Side-chain replacements in a minibinder against a Devosia HutD-family protein

The site on this Devosia HutD-family protein posed a mixed chemical problem: long, positively charged arginines flanked a strand surface of small nonpolar residues and exposed backbone. Every structure and binding outcome described here came from computation rather than experiment.

Target sequence: MRLTRFEDLAVVPWRNGGGVTREVAARRDAGAGSDFLWRLSIATVNADGPFSSFVGTDRTIAVLAGRGIALRLPDRTVPVTDDSEPFSFAGEAPVHASVMDGETTDLNAMTRRGWFTHRMRRLHQNGTFSIAGVAAETVVVFGGRTVVEGLGDPLAADRFDALVGIAPGQRITVRPEPDAPTYLIEFFRSRGEQKDSKERPETPMS

Starting binder sequence: MEMTKEELEEREDELFDIMEELRDMLEELEEELQYFKKTADPEEFAIIERKIEAMMDILVDRYKHVYEEYERVLEELKKMD

Computed backbone of the complex, before any changes:
Amino acid sequence: MRLTRFEDLAVVPWRNGGGVTREVAARRDAGAGSDFLWRLSIATVNADGPFSSFVGTDRTIAVLAGRGIALRLPDRTVPVTDDSEPFSFAGEAPVHASVMDGETTDLNAMTRRGWFTHRMRRLHQNGTFSIAGVAAETVVVFGGRTVVEGLGDPLAADRFDALVGIAPGQRITVRPEPDAPTYLIEFFRSRGEQKDSKERPETPMS
Amino acid sequence: MEMTKEELEEREDELFDIMEELRDMLEELEEELQYFKKTADPEEFAIIERKIEAMMDILVDRYKHVYEEYERVLEELKKMD
Repeated sequence: MRLTRFEDLAVVPWRNGGGVTREVAARRDAGAGSDFLWRLSIATVNADGPFSSFVGTDRTIAVLAGRGIALRLPDRTVPVTDDSEPFSFAGEAPVHASVMDGETTDLNAMTRRGWFTHRMRRLHQNGTFSIAGVAAETVVVFGGRTVVEGLGDPLAADRFDALVGIAPGQRITVRPEPDAPTYLIEFFRSRGEQKDSKERPETPMS
Repeated sequence: MEMTKEELEEREDELFDIMEELRDMLEELEEELQYFKKTADPEEFAIIERKIEAMMDILVDRYKHVYEEYERVLEELKKMD
């Protein structure tokens, strides 16, 4: 696992000029070119506009900073703010984003159906807590200054830095500054075959 | 002994379910830890924390081993395609 600095991420402008994207990490099929099996990115949005379509993917978005965005889907509009839980939608869905008030920074996770699924959690834990790798890969994005332990010497992470490549069975300890959220993104290997006609029933016990 | 495709698919489902159960148990322990962090006095919390962390270590280590077997099953299934 490694600490990735936000300021070192390559900035890729959108074709419509309404924002930029920074790729934090991705898994790509060998020889697939720019195609990904999963991807985590941080986008800065400064104008209203459509989101790119990613056919065959599931997508989750969280707002890291700014007043938020309103996502217009075909059947509803969903406000997403820095206080909102992460919001999940189909990557091919026609989504139009409206910036609520000024520039918004958001975290995007995408997984290719049939290969990976993901879960994104926004954590507000009191003081020091541990994170365990219980997925094929776990990524942590820091909402504020955080001390990270479990990698040898302690490391200082700054806002929007990421710890990438947390493997199954690894544990780290984090101590965020007060009120800083910690974003936990887990990428799970899908079963070798999706059963679209036999969905697993919801378990009555949680 | 070598397993049939159907046996491997059943094993895949079983391992997937075990991994989900281990994650759920870990999340419950995380919630208990946060509860006692807020409600126990510092000396009591230190004891509770050590016990909960030890249980979490067991679950995380078990998850690692189940995941390794899950990957082996997926690789064997891939060879049958």

The 81-residue binder met the site with two helices. Below, residues numbered up to 81 belong to the binder and those above 100 to the target. Each design was made from, and compared with, the best so far, termed the template.

Design 1. Our calculations indicated that Glu9 to Asp with Asp17 to Glu, both in helix 1, was neutral toward complex formation. Neither residue at position 9 made a steady contact. The longer Glu17 lost the salt bridge to the target's Arg191, and Glu30 lost its bridge to Arg121, suggesting that neither was essential.

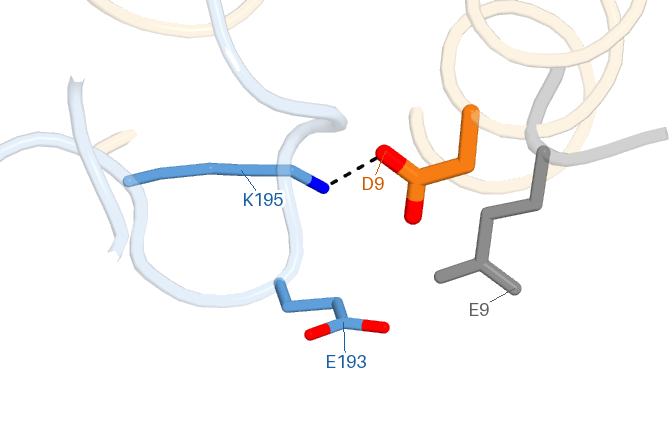
Glu9 to Asp near target Glu193 and Lys195, with the old side chain gray, the new one orange and target residues blue. In every panel, a dashed line is a polar contact in that particular model; the text follows the consensus of the predictions, so the two can differ.

Design 2. With Arg23 to Tyr in helix 1 and Val60 to Glu in helix 2, predicted binding diminished sharply. Arg23 had rested against Val134 and Phe188 despite the nearby positive charge of Arg119, and Val60 against Ala132, Gly169 and Arg171. No reliable pose emerged; a charge in valine's largely nonpolar seat was one possible cause.

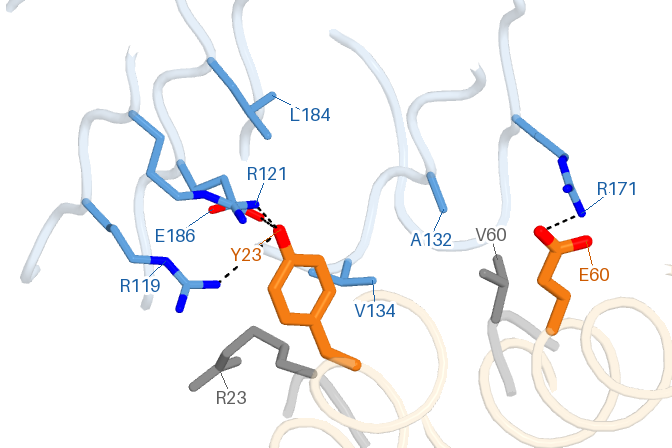
Arg23 to Tyr and Val60 to Glu, with target Arg119, Ala132, Val134 and Arg171.

Design 3. The binder was altered by Arg23 to Glu and, in helix 2, Lys64 to Phe, and its modelled grip loosened greatly. Lys64 had lain against Pro168 and Gly169. Although glutamate might have complemented Arg119, the complex could not be placed with confidence, and the two effects could not be separated.

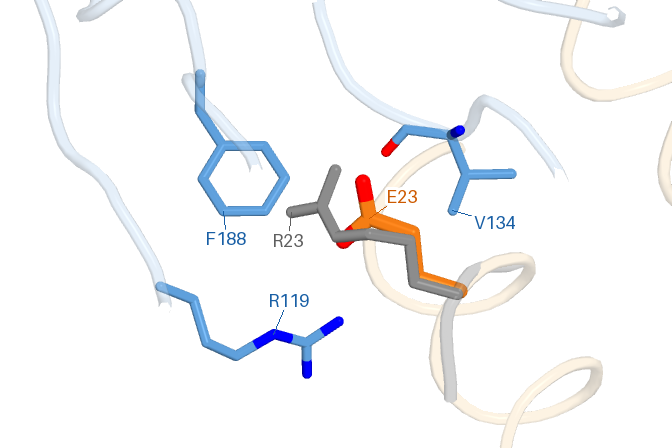
Arg23 to Glu, overlaid on the earlier pose, with target Arg119, Val134 and Phe188.

Design 4. Glu9 to Gln with Glu71 to Asp was expected to make binding neither stronger nor weaker. Position 9 still lacked a steady partner, and in helix 2 the shorter Asp71 retained the salt bridge to Arg189.

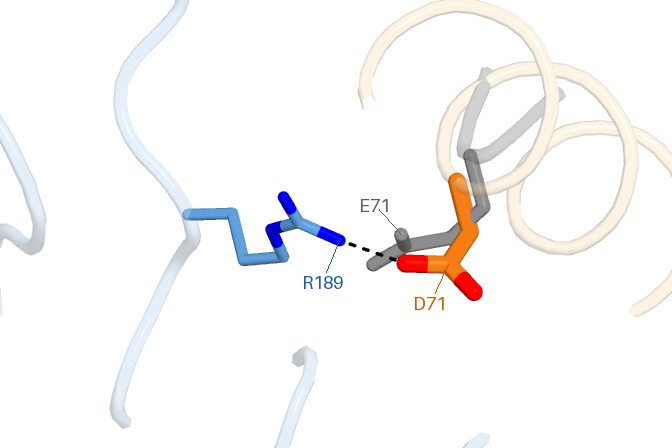
Glu71 to Asp beside target Arg189.

Design 5. When the binder took on Arg23 to Trp and Tyr67 to Glu, its predicted engagement was severely impaired. Tyr67, in helix 2, had covered Ala136 and Pro168, a nonpolar patch presumably ill suited to a carboxylate. With no dependable pose, the bulky tryptophan remained an equally plausible cause.

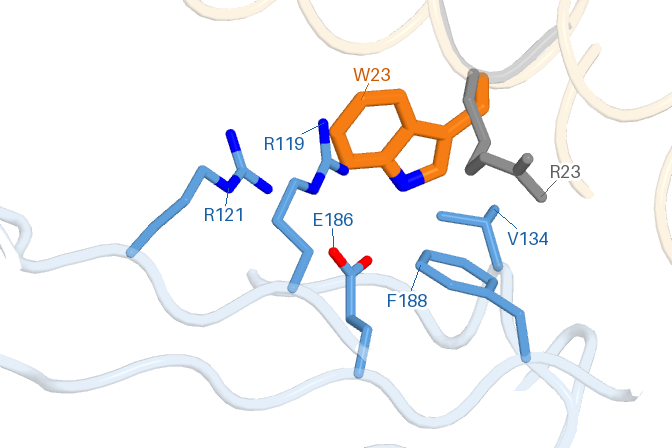
Arg23 to Trp, overlaid on the earlier pose, with target Arg119, Val134 and Phe188.

Design 6. Calculations indicated that Phe16 to Trp with Glu27 to Met, both in helix 1, disfavored complex formation. Trp16 lay against Arg191 as phenylalanine had. Met27 gave up the salt bridge to Arg119 and only grazed that residue, while Gln34 lost its hydrogen bond and packing with Gln125. These uncompensated losses may have explained the decline.

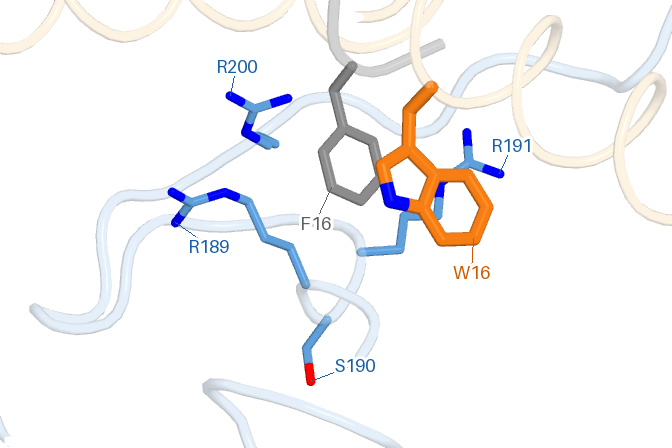
Phe16 to Trp near target Arg189, Ser190 and Arg191.

Design 7. With Phe16 to Gln and Glu71 to Ser, predicted binding was preserved. Gln16 still packed against Arg191, so a ring seemed unnecessary there. Ser71 lost the bridge to Arg189, and Glu12 its hydrogen bond to the Gly192 backbone, at little apparent cost.

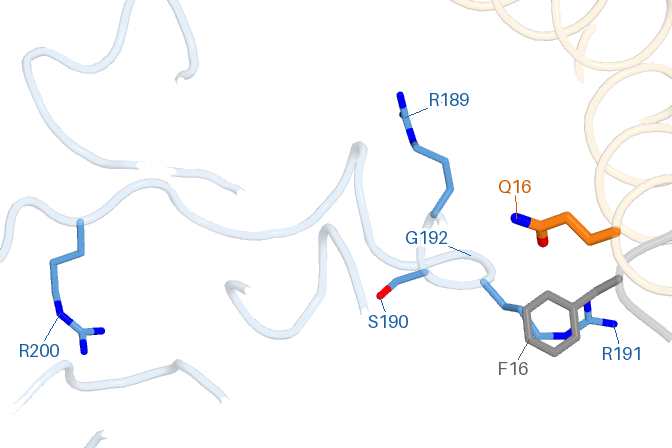
Phe16 to Gln near target Ser190, Arg191 and Gly192.

Design 8. Asp13 to His in helix 1, with Val60 to Phe, loosened the modelled grip greatly. His13 exchanged salt bridges to Arg191 and Lys195 for packing on Gly192 and a hydrogen bond to the Glu193 backbone. Phe60 left Arg171 and spread onto Gly133, Val134 and Gln170, while Glu30 and Gln34 lost their partners. The ring may have wedged the binder out of position, although the lost charge could also have mattered.

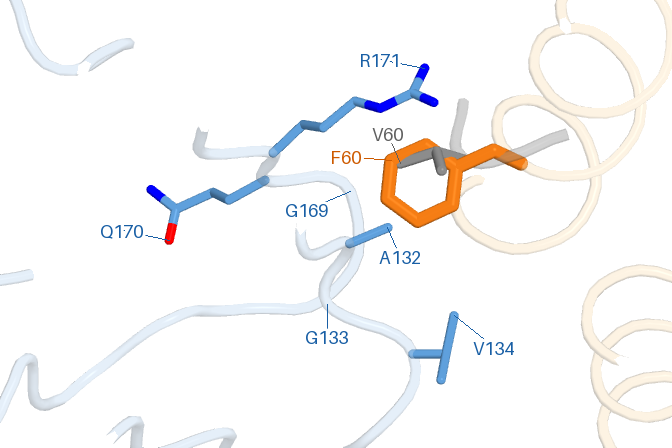
Val60 to Phe against target Ala132 to Val134 and Gly169 to Arg171.

Design 9. Lys38 to Arg with Asp57 to Asn was expected to leave binding about as strong. Position 38, in helix 1, made no steady contact either way. In helix 2, Asn57 held Arg171 by a hydrogen bond instead of a salt bridge, suggesting that the charge was dispensable. The Glu30 bridge to Arg121 was also lost.

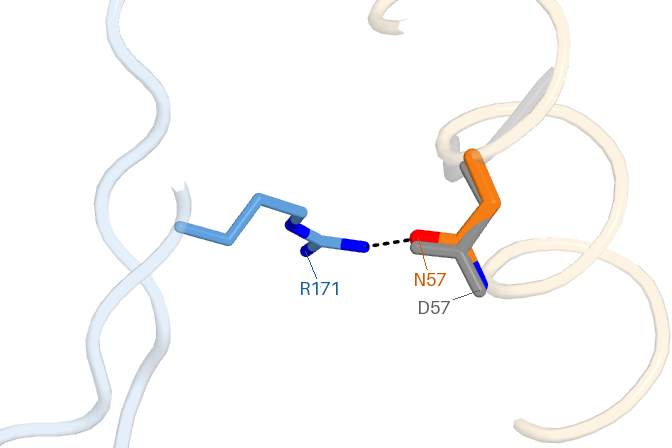
Asp57 to Asn beside target Arg171.

Design 10. When helix 2 took on Asp57 to Ser and Tyr70 to Phe, predicted engagement was enhanced. Ser57 lost the salt bridge and scarcely reached Arg171, while Phe70 packed on Arg189 as tyrosine had. Arg23 no longer sat close to the like-charged Arg119, and Val60 lost contact with Arg171. These shifts did not clearly explain the gain. Both replacements were carried into the new template.

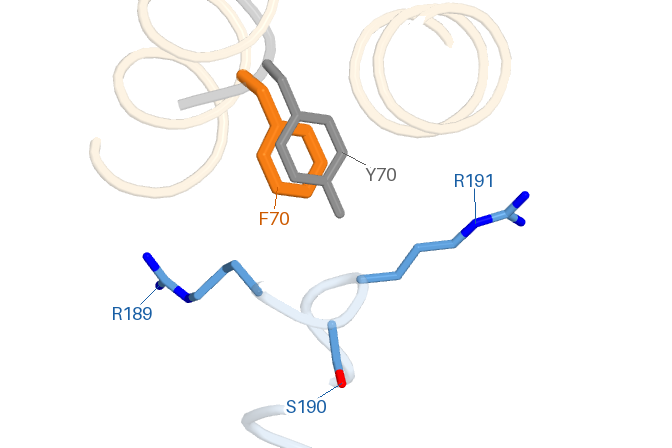
Tyr70 to Phe near target Arg189, Ser190 and Arg191.

Design 11. Calculations indicated that Lys64 to Gly with Met80 to Leu, both in helix 2, was neutral toward complex formation. Gly64 surrendered most of the packing on Pro168 and Gly169, and position 80 had no steady partner. New contacts, Phe16 with Ser190 and a Glu20 salt bridge to Arg191, may have compensated.

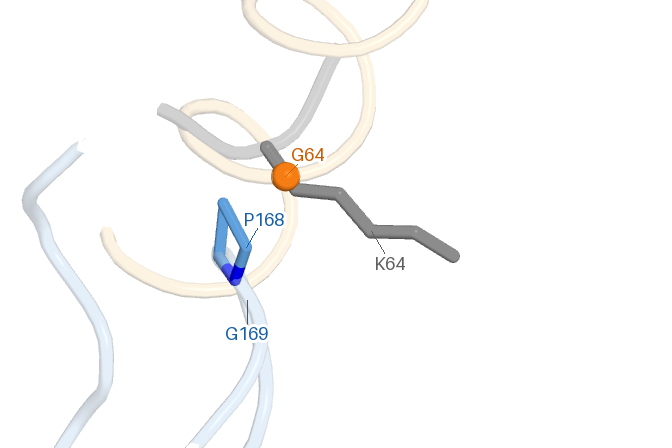
Lys64 to Gly beside target Pro168 and Gly169.

Design 12. With Leu26 to Val and Glu27 to Tyr in helix 1, predicted binding increased. Val26 packed on Val134, which the template's leucine had only brushed. Tyr27 traded the Arg119 salt bridge for packing on Arg119 and Glu186, plus a hydrogen bond to Glu186. A hydroxyl-bearing ring plausibly suited this oppositely charged pair, where methionine had found little purchase, though neither replacement was tested alone. This design became the template.

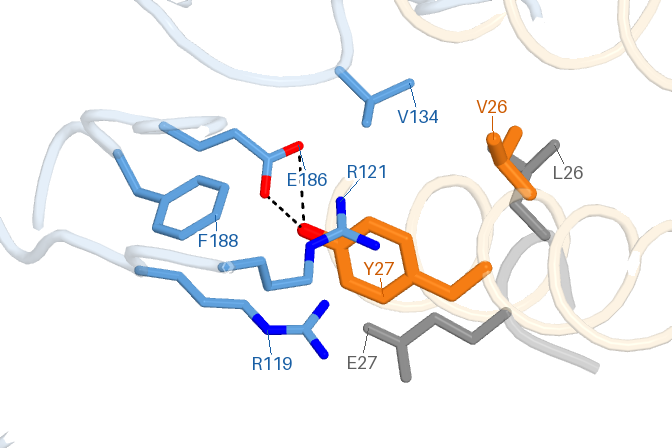
Glu27 to Tyr and Leu26 to Val, with target Arg119, Val134 and Glu186.

Design 13. Glu12 to Tyr with Val26 to Ala, both in helix 1, kept the modelled grip as it was. Tyr12 left Arg191 and Gly192, hydrogen bonded to Gln194 and the Ser190 backbone, and leaned on Lys195. Ala26 nearly lost Val134. Elsewhere, Glu20 bridged to Arg191 and Lys78 approached the like-charged Arg189, so gains and losses may have cancelled.

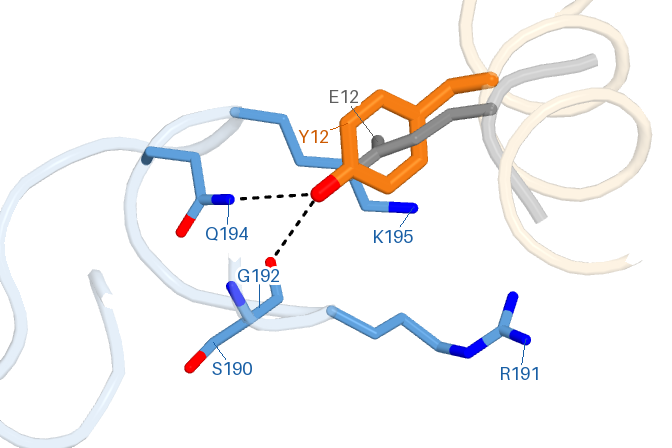
Glu12 to Tyr near target Ser190, Arg191, Gln194 and Lys195.

Design 14. Glu53 to Asp with Tyr63 to Phe, both in helix 2, was expected neither to strengthen nor to weaken binding. Asp53 kept the bridge to Arg171, and Ser57 gained a hydrogen bond to that arginine. Phe63 lost the hydrogen bond to the Val134 backbone but still covered Val134, Ala135 and Pro168, suggesting that the ring mattered more than the hydroxyl.

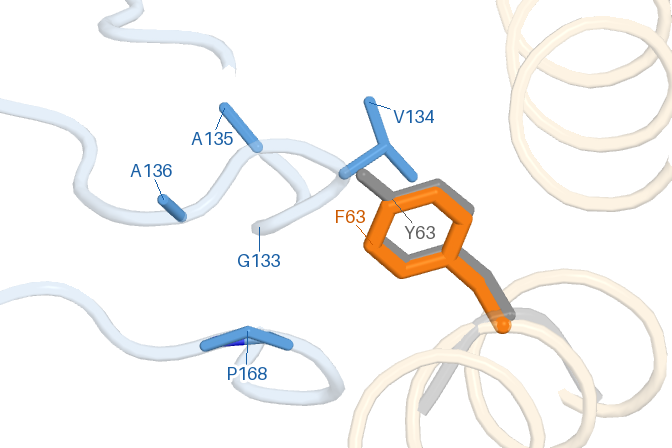
Tyr63 to Phe against target Val134, Ala135 and Pro168.

Design 15. When helix 1 took on Glu9 to Gln and Glu30 to Phe, predicted engagement was preserved. Gln9 lost a contact that the template made with Lys195. Phe30 exchanged the Arg121 salt bridge for packing on Phe129, Tyr27 gained contact with Arg121, and Gln34 lost its hydrogen bond to Gln125. Packing apparently made up for the polar losses.

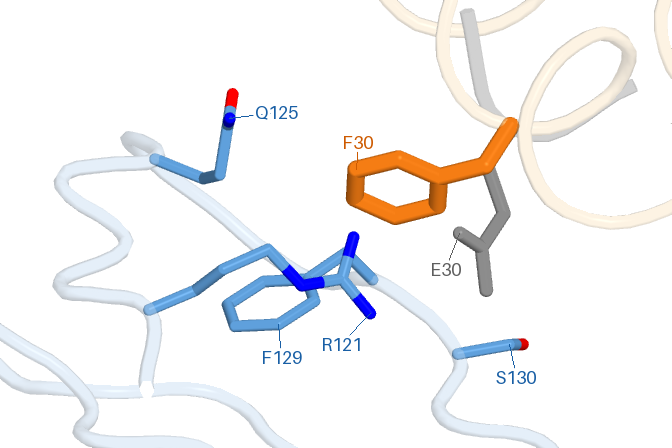
Glu30 to Phe near target Arg121, Gln125 and Phe129.

Design 16. Calculations indicated that Arg23 to Met with Val60 to Thr disfavored complex formation. Met23 retained packing on Val134 and Phe188 but could not supply the hydrogen bond that the template's arginine donated to the Val134 backbone. The more polar Thr60 lay against Ala132 and Val134, losing Gly169 and Arg171. Either loss could have been responsible.

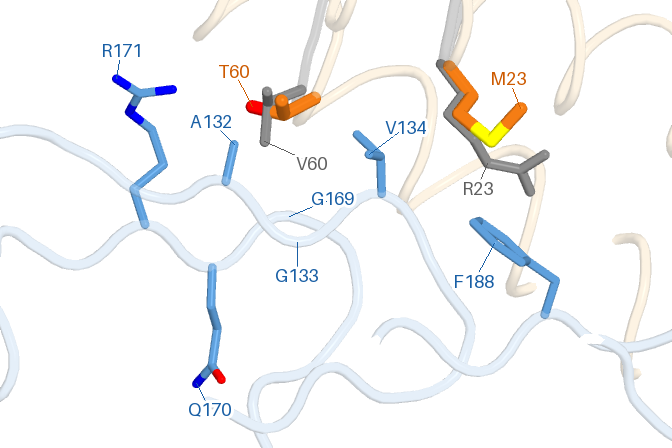
Val60 to Thr and Arg23 to Met, with target Ala132, Val134, Gly169, Arg171 and Phe188.

Design 17. With Ser57 to Asn and Met80 to Leu, predicted binding was maintained. Asn57 formed a hydrogen bond to Arg171, which serine had hardly touched, without evident benefit. Position 80 again made no steady contact.

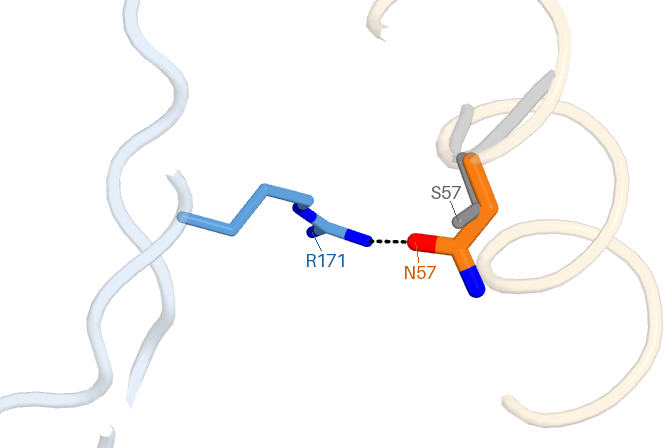
Ser57 to Asn beside target Arg171.

Design 12 was the best overall, carrying Leu26 to Val, Glu27 to Tyr, Asp57 to Ser and Tyr70 to Phe. Its interface was modelled with confidence, and its predicted binding far exceeded that of the starting binder.

Final binder sequence: MEMTKEELEEREDELFDIMEELRDMVYELEEELQYFKKTADPEEFAIIERKIEAMMSILVDRYKHVYEEFERVLEELKKMD

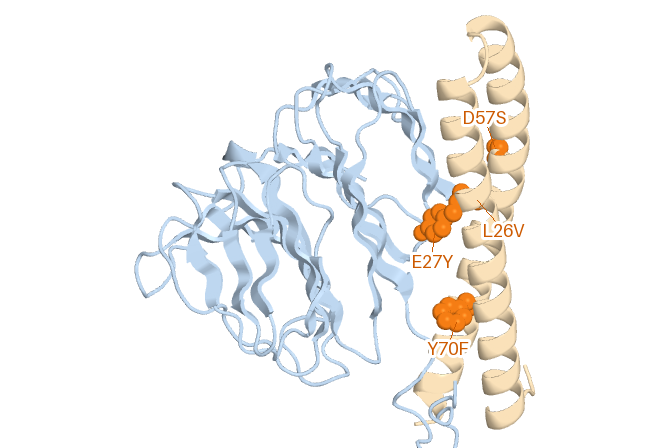
The final complex, with the target pale blue, the binder pale orange and side chains that differ from the start as orange spheres.

The predictions favored a binder that covered the target's surface from Ala132 to Ala136 and around Pro168, using a compact nonpolar Val60, rings at positions 63 and 67, and Arg23 for both packing and a backbone hydrogen bond. They also favored Tyr27 against Arg119 and Glu186 together with Val26, and a small neutral Ser57 together with Phe70 against Arg189. Acidic residues faced Arg121, Arg171 and Arg191, but the salt bridges from positions 17, 30, 57 and 71 appeared dispensable.

The replacements to avoid were aromatic, acidic or methionine side chains at position 23, and bulky, charged or polar ones at position 60. Each was tested alongside another change, but every design that replaced Arg23 or Val60 was predicted to bind more weakly. On the same paired evidence, the predictions also argued for caution with His13, Trp16, Met27, Phe64 and Glu67.